The target was a bacterial iron-sulfur cluster carrier protein, possibly a single domain of it. The site lay where a helix ran alongside an exposed strand, with a loop connecting the two.

Target sequence: MASDNEANLLPTPDQIESALEGVLDPELGVNIVALGLIYGIEVSPEGIVQLRMTMTTPACPLRTYLARQIAMQLSRIGGITGLRIEWVWDPPWTPEKMRPTARQQLGFPA

Starting binder sequence: MKEMIKLLKALGISPKTFIRVMRRSKNIKESPEDKDGKYTYNFGLVQIEQLKRRAKYAKDGKKKRLLKRLLKEIDKEFFQ

Folding the sequences together gives this model.
Amino acid sequence: MASDNEANLLPTPDQIESALEGVLDPELGVNIVALGLIYGIEVSPEGIVQLRMTMTTPACPLRTYLARQIAMQLSRIGGITGLRIEWVWDPPWTPEKMRPTARQQLGFPA
Amino acid sequence: MKEMIKLLKALGISPKTFIRVMRRSKNIKESPEDKDGKYTYNFGLVQIEQLKRRAKYAKDGKKKRLLKRLLKEIDKEFFQ
Repeated sequence: MASDNEANLLPTPDQIESALEGVLDPELGVNIVALGLIYGIEVSPEGIVQLRMTMTTPACPLRTYLARQIAMQLSRIGGITGLRIEWVWDPPWTPEKMRPTARQQLGFPA
Repeated sequence: MKEMIKLLKALGISPKTFIRVMRRSKNIKESPEDKDGKYTYNFGLVQIEQLKRRAKYAKDGKKKRLLKRLLKEIDKEFFQ
């Protein structure tokens, strides 16, 4: 099978989202995708990932920590040239944004 | 360049993808500070930092030497 290097040079938003499941909120121990913190993912033709995301708590020193963890996690995919993280607060995060997996992990009924 | 490509291959890293990232990220100005709620990372620098961490914590002396040689070749190719 010939290698498809062009298809491997630019990750899709779905591949980026899957990789982000490896990034945990350090206080809750739940991945940031399952918490519903990711509001948007775009990949430019140049390989720059634009990530719009929020926090469960607006005044949080964890933004720098999470941004670094996201950058390190996404660098494993290959082909990404840059990452821009935009922290957004509209709409405000609510617990209803959590996936069922996060509900189970945090002890809510399935 | 030839030595860098050889070392990248030996370490399981796609040379085409690695070089493309280095070249396309060249002018991305990092902003790790939260200005207006925005952070910017240059993945050329991120992948170098990852290689540096791998070299620092490598338990296999041969792999450690390969990583250190790769880092020298990257510096020569892109920063000198």

All structures and binding effects described here were computed, and none was measured.

The target's helix presented Arg63, Thr64, Ala67, Arg68, Ala71, Met72, Leu74, Ser75 and Arg76. Its loop ran from Gly78 to Thr81 and its strand from Gly82 to Trp87. The binder paired its own strand with the target's, while its second helix lay by the loop and its third helix against the target's helix. Each design was made from, and compared with, the best so far, called the incumbent. Substitutions always refer to the binder.

As I read it, Arg24Gln/Ile28Tyr/Thr40Gln was a large predicted loss for binding. Binder Arg24, in the second helix, had rested on target Thr81, loop residue Ile28 on Ile48, and strand residue Thr40 on Arg84. The variant could not be placed reliably on the target, so there were no new contacts to identify the cause. The starting design remained the incumbent.

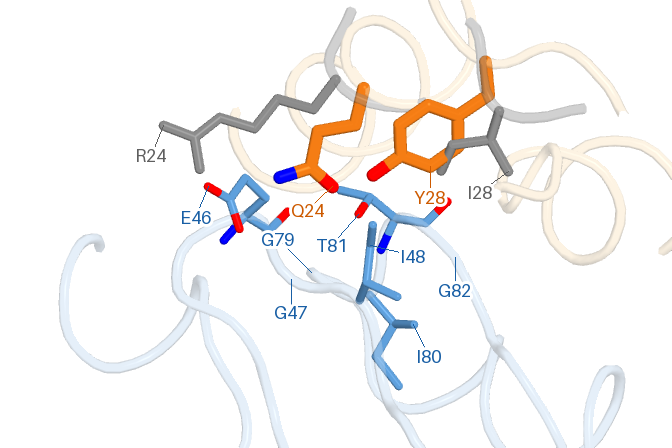
Ile28Tyr and Arg24Gln laid onto the earlier pose near target Ile48 and Thr81, with old side chains in gray, new ones in orange and target residues in blue. Throughout, dashed lines are the polar contacts of just the one model drawn; only those that persist from model to model count as bonds in the text.

For predicted binding, Val21Asn/Asp34Glu was very harmful. Binder Val21 had touched target Gly79, and Asp34 had formed a salt bridge from a loop to target Arg63. Asparagine made a nonpolar contact polar, and glutamate kept the charge but extended its reach. Either might have mattered, but no dependable pose emerged to tell them apart.

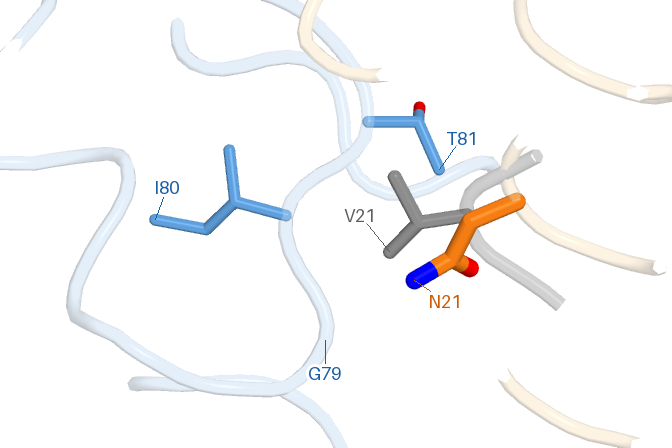
Val21Asn beside target Gly79, Ile80 and Thr81.

What Tyr41Gln/Phe43His/Arg53Gly did to modelled binding was weaken it severely. Binder Tyr41 had covered target Ala67, Ala71 and Leu83, Phe43 had sat between the target's helix and strand, and Arg53 had leaned on Met72. Again the placement was uncertain. Making the aromatic pair more polar plausibly cost hydrophobic burial, and glycine may have loosened the third helix.

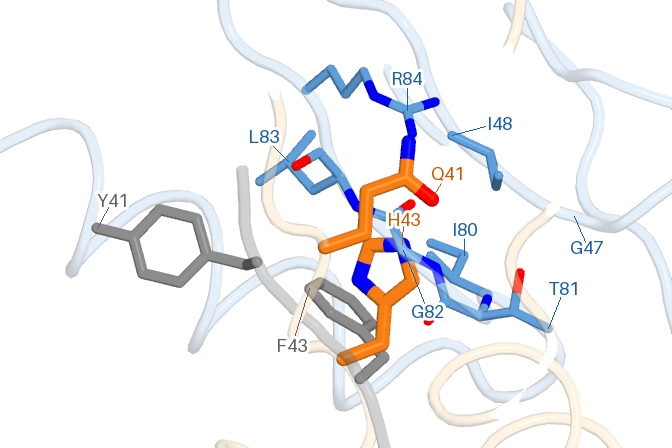
Phe43His and Tyr41Gln laid onto the earlier pose near target Ile80, Thr81, Gly82 and Leu83.

Phe43Met moved predicted binding sharply upward. At the start of the third helix, methionine met the same target residues as phenylalanine: Ala71, Leu74, Ser75 and Ile80 through Leu83. It also kept the backbone hydrogen bond to Thr81. Elsewhere, binder Arg53 no longer sat close to the like charge of target Arg68. The contacts hardly explained so large a gain, though a flexible chain may have fitted this pocket better than a rigid ring. This design became the incumbent.

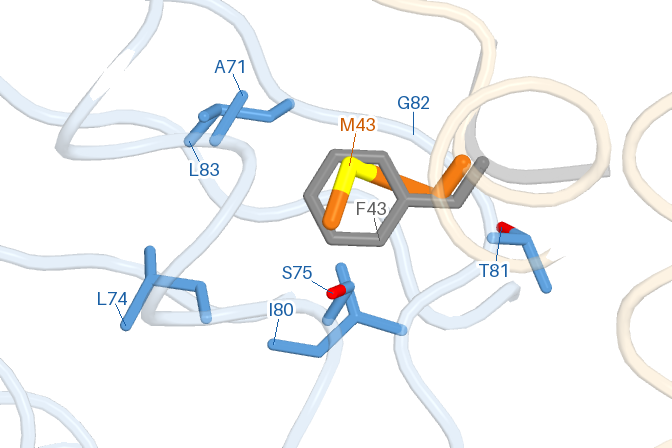
Phe43Met among target Ala71, Leu74, Ser75, Ile80 and Leu83.

I read Tyr39His/Tyr41Asp/Val46Ala as a heavy loss for computed binding. On the binder's strand, His39 gave up tyrosine's hydrogen bonds to target Thr64 and its contact with Trp87. Asp41 gained a salt bridge to Arg68 but lost side-chain contact with Ala67 and Leu83. In the third helix, Ala46 reached Ala71 but no longer Met72 or Ser75. The strand pairing survived, which suggested that lost side-chain coverage was the problem.

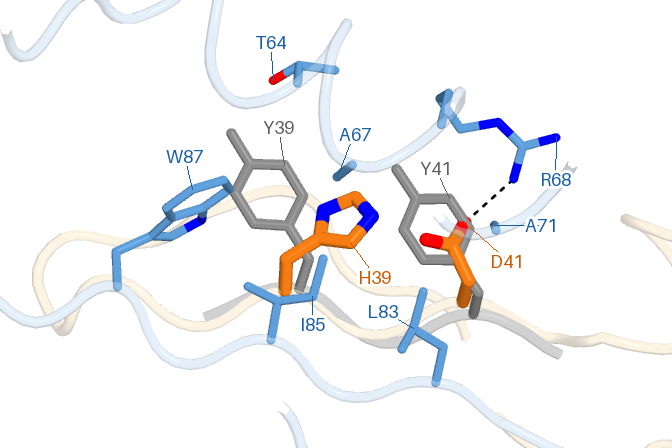
Tyr41Asp and Tyr39His near target Thr64, Ala67, Arg68, Leu83 and Trp87.

For binding to the target, Arg20Gln/Tyr39Phe/Arg53His was predicted to be inconsequential. Binder position 20 lost its salt bridge to target Glu6, while His53 settled more fully against Met72. Phe39 could not hydrogen-bond to Thr64 but still lay against it, Ala67 and Trp87. The lost polar contacts appeared dispensable, unless the changes had offset one another. The incumbent stayed.

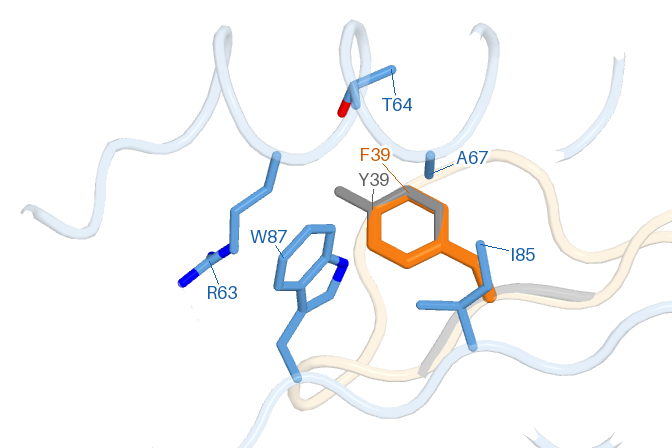
Tyr39Phe beside target Arg63, Thr64, Ala67 and Trp87.

The modelled effect of Glu49Pro/Gln50Phe was to weaken binding greatly. Binder Glu49 had only grazed target Arg68 and Met72, but Gln50 had hydrogen-bonded to Ser75 and the Met72 backbone. Neither replacement kept a stable contact, and binder Tyr41 lost its hydrogen bond to the Arg68 backbone. Proline lacks the amide hydrogen a helix needs, so distortion of the third helix may have compounded the loss.

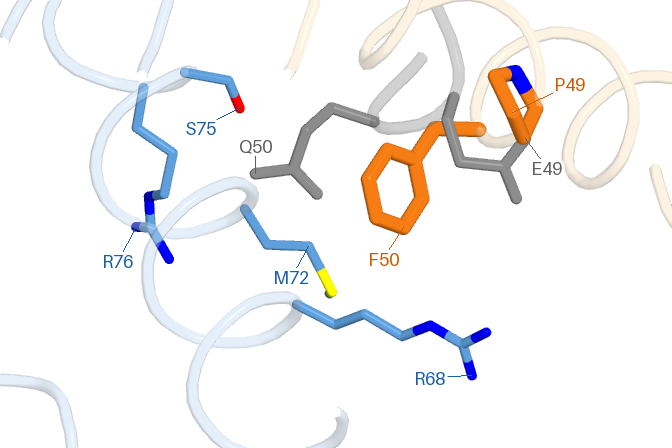
Gln50Phe and Glu49Pro near target Arg68, Met72, Ser75 and Arg76.

With Tyr41Gln/Val46Ile/Glu49Asp, the direction of predicted binding was steeply downward. Binder Gln41 hydrogen-bonded to the backbone of target Ala67, but its side chain no longer covered Leu83, and Met43 lost that residue too. Ile46 traded Ser75 for Arg68, with which Asp49 formed a salt bridge. The new polar contacts apparently did not make up for the missing ring, although position 41 was not tested alone here.

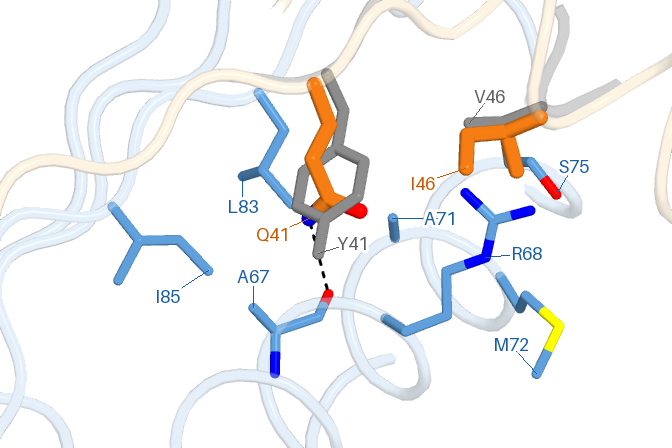
Tyr41Gln and Val46Ile near target Ala67, Arg68, Ala71, Met72 and Leu83.

To my eye, Met43Val/Gln50Asn was a major predicted loss. The short, branched valine stayed against target Ser75, Thr81 and Gly82 but fell short of Ala71, Leu74, Ile80 and Leu83. Asn50 still touched Met72 without glutamine's hydrogen bonds, and binder Val21 came away from Gly79 and Ile80. Both side chains seemed too short, and a new salt bridge from binder Glu49 to target Arg68 did not rescue the design.

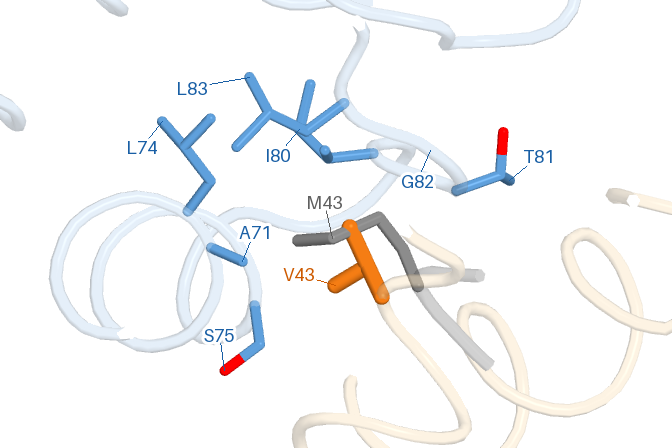
Met43Val among target Ala71, Leu74, Ser75, Ile80 and Leu83.

For computed binding, Tyr41Phe made no real difference. The ring still lay on target Ala67, Arg68, Ala71 and Leu83, and only the hydrogen bond to the Arg68 backbone disappeared. This single substitution showed that the hydroxyl was expendable in the model. The incumbent kept Tyr41.

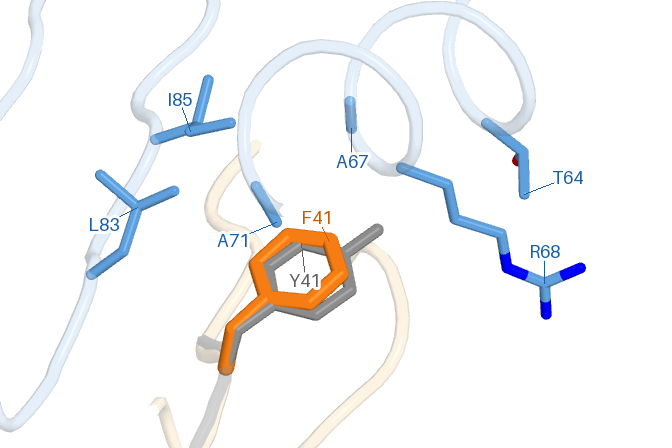
Tyr41Phe against target Ala67, Arg68, Ala71 and Leu83.

What Val21Leu/Arg24Leu did to expected binding was weaken it. Both leucines touched target Thr81, but position 21 lost Gly79 and Ile80, and position 24 lost a salt bridge to Glu6. Binder Thr17 also left Gly78, and Met43 left Leu83. The second helix may have sat less snugly against the target's loop. Neither substitution was kept.

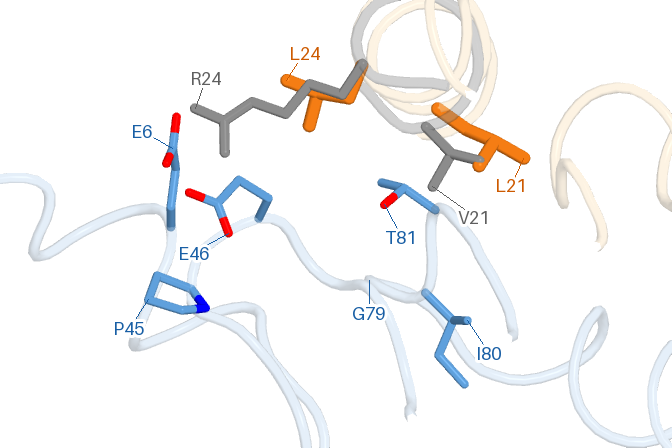
Val21Leu and Arg24Leu near target Glu6, Gly79, Ile80 and Thr81.

Lys16Arg/Gln50Arg sent predicted binding upward. In the second helix, position 16 exchanged a contact with target Leu9 for a hydrogen bond to Asn5. Arg50 lost the hydrogen bond to the Met72 backbone but still touched that residue, kept the bond to Ser75, and reached Arg76. Its longer chain may have added enough contact to offset the nearby positive charge, though the credit could not be divided. The pair entered the incumbent.

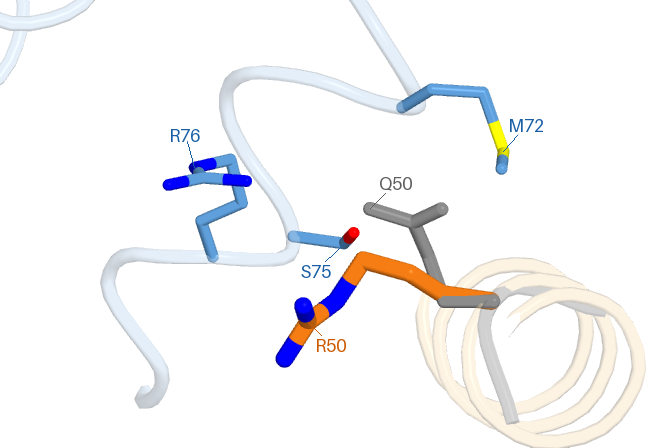
Gln50Arg beside target Met72, Ser75 and Arg76.

I took Arg24Leu/Tyr39Ile/Tyr41Phe to be a predicted gain for binding. Binder Leu24 stayed on target Thr81, and Phe41 kept its ring contacts. Ile39 let go of Thr64 but held Ala67, Trp87 and the backbone bond to Ile85. Elsewhere, binder Ile28 met target Ile48 and Thr81, Glu33 formed a salt bridge to Arg68, and Lys38 left Glu86.

Isoleucine favors strands and suits a nonpolar surface, so it may have helped, but no design isolated it. The result also made Val21Leu the likelier cause of the earlier loss with Arg24Leu. This design became the incumbent.

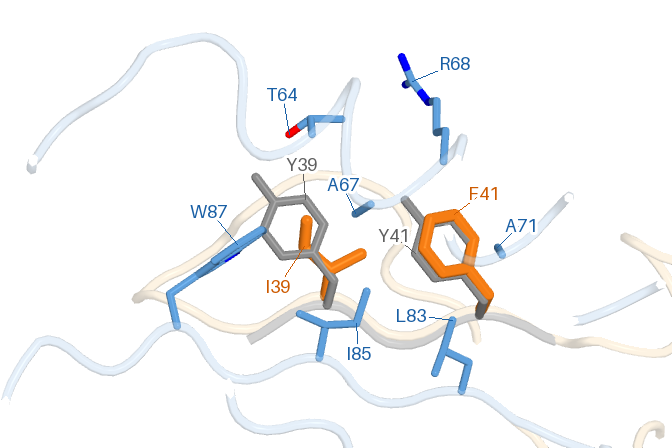
Tyr41Phe and Tyr39Ile near target Ala67, Ala71, Leu83, Ile85 and Trp87.

For modelled binding, Asp34Gln/Arg50Leu/Arg53Ile was harmful. Neutral Gln34 hydrogen-bonded to target Thr64 but lost the salt bridge to Arg63. Leu50 kept Met72 and Arg76 without bonding to Ser75, and Ile53 only brushed Met72. The recently gained contacts of binder Ile28 and Glu33 also vanished. Relieving the like-charge pairing with Arg76 apparently did not repay these losses, and the incumbent stayed.

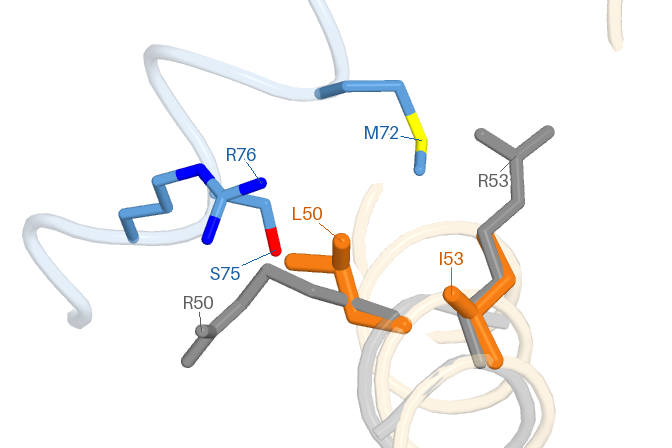
Arg50Leu and Arg53Ile near target Met72, Ser75 and Arg76.

Thr17Phe was computed to weaken binding. From the second helix, threonine had touched target Gly78, and phenylalanine added Leu9 and Gly79. The extra contacts did not explain the decline, though a large ring may have been awkward so close to the loop backbone.

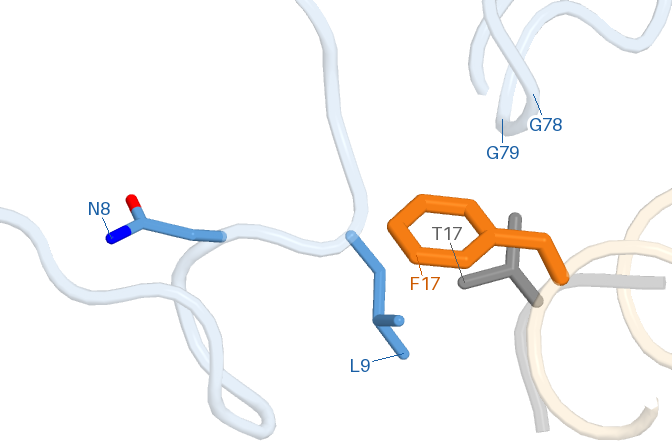
Thr17Phe near target Leu9, Gly78 and Gly79.

Thr17Ile moved predicted binding in neither direction. Isoleucine kept target Gly78 and added Leu9, which binder Arg16 lost in turn. Being branched like threonine and smaller than phenylalanine, it may have fitted more easily than the ring. It was not retained.

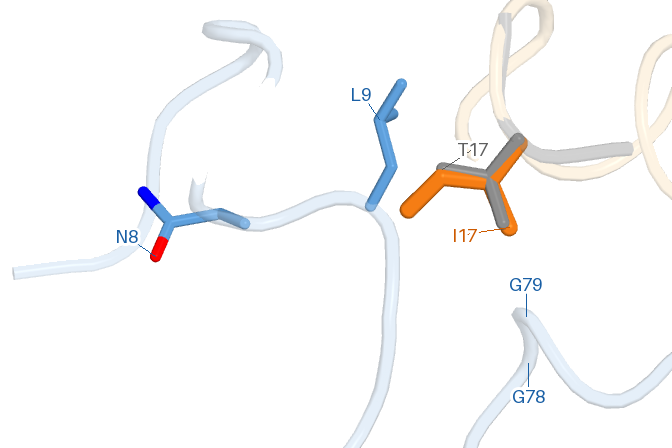
Thr17Ile near target Leu9, Gly78 and Gly79.

As I saw it, Thr17Ile/Glu33His/Arg69Glu was a non-event for predicted binding. Binder Ile17 again touched target Leu9 and Gly78, while position 69, in the fourth helix, made no lasting contact with either charge. His33 lost the salt bridge to target Arg68, which suggested that this bridge contributed little. The incumbent was unchanged.

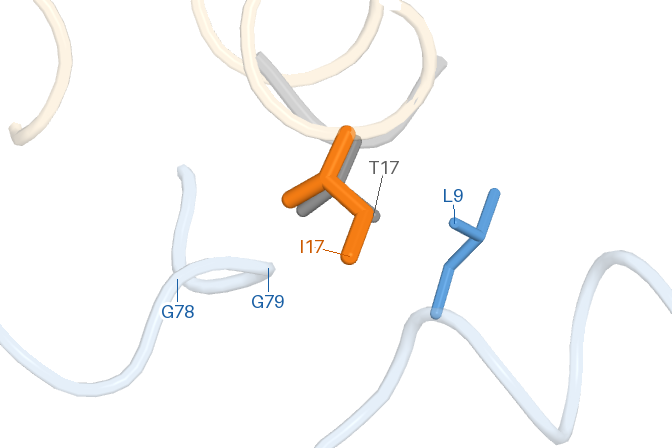
Thr17Ile beside target Leu9, Gly78 and Gly79.

For expected binding, Ile39Leu/Phe41Gln was severely harmful. These binder strand positions had covered target Ala67, Arg68, Ala71, Leu83 and Trp87, and the variant had no trustworthy pose. Every design with a small polar residue in place of the ring at position 41 had fared badly, making glutamine the likelier cause, although leucine could not be cleared.

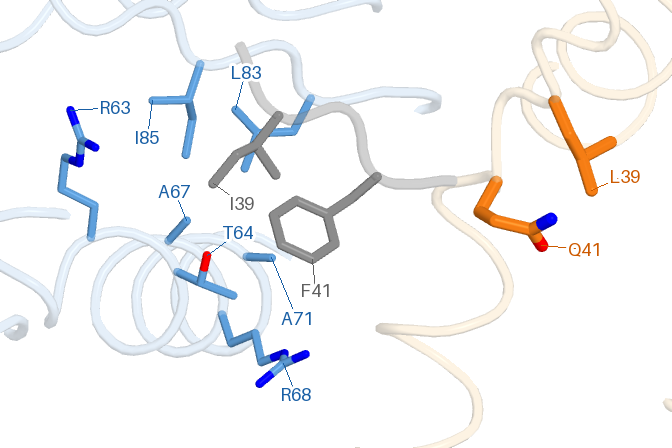
Phe41Gln and Ile39Leu laid onto the earlier pose near target Ala67, Arg68, Ala71, Leu83 and Ile85.

The best design therefore carried Lys16Arg/Arg24Leu/Tyr39Ile/Tyr41Phe/Phe43Met/Gln50Arg. It was predicted to bind far better than the start, with a confidently modelled interface.

Final binder sequence: MKEMIKLLKALGISPRTFIRVMRLSKNIKESPEDKDGKITFNMGLVQIERLKRRAKYAKDGKKKRLLKRLLKEIDKEFFQ

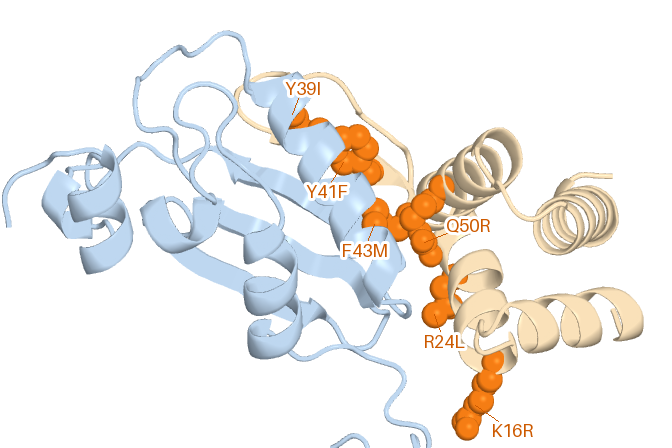
The final complex, with the target in pale blue, the binder in pale orange and side chains that differ from the start as orange spheres.

Overall, the predictions favored a binder that paired its backbone with target Thr81, Leu83, Ile85 and Trp87 and covered the adjoining helix with nonpolar side chains. The clearest preference was for methionine at binder position 43, reaching target Ala71, Leu74, Ile80 and Leu83. Position 41 did best with an aromatic ring, with or without a hydroxyl, and position 39 accepted tyrosine, phenylalanine or isoleucine against target Ala67 and Trp87.

Around that core, the favored binders kept valine at 21 and 46, threonine or isoleucine at 17, and aspartate at 34 facing target Arg63. At 50 they had a long polar side chain able to hydrogen-bond to target Ser75. Much of this evidence came from combined substitutions. The predictions argued against short or polar residues at 41 and 43, phenylalanine at 17, proline within the third helix, and giving up hydrophobic coverage for a salt bridge to target Arg68.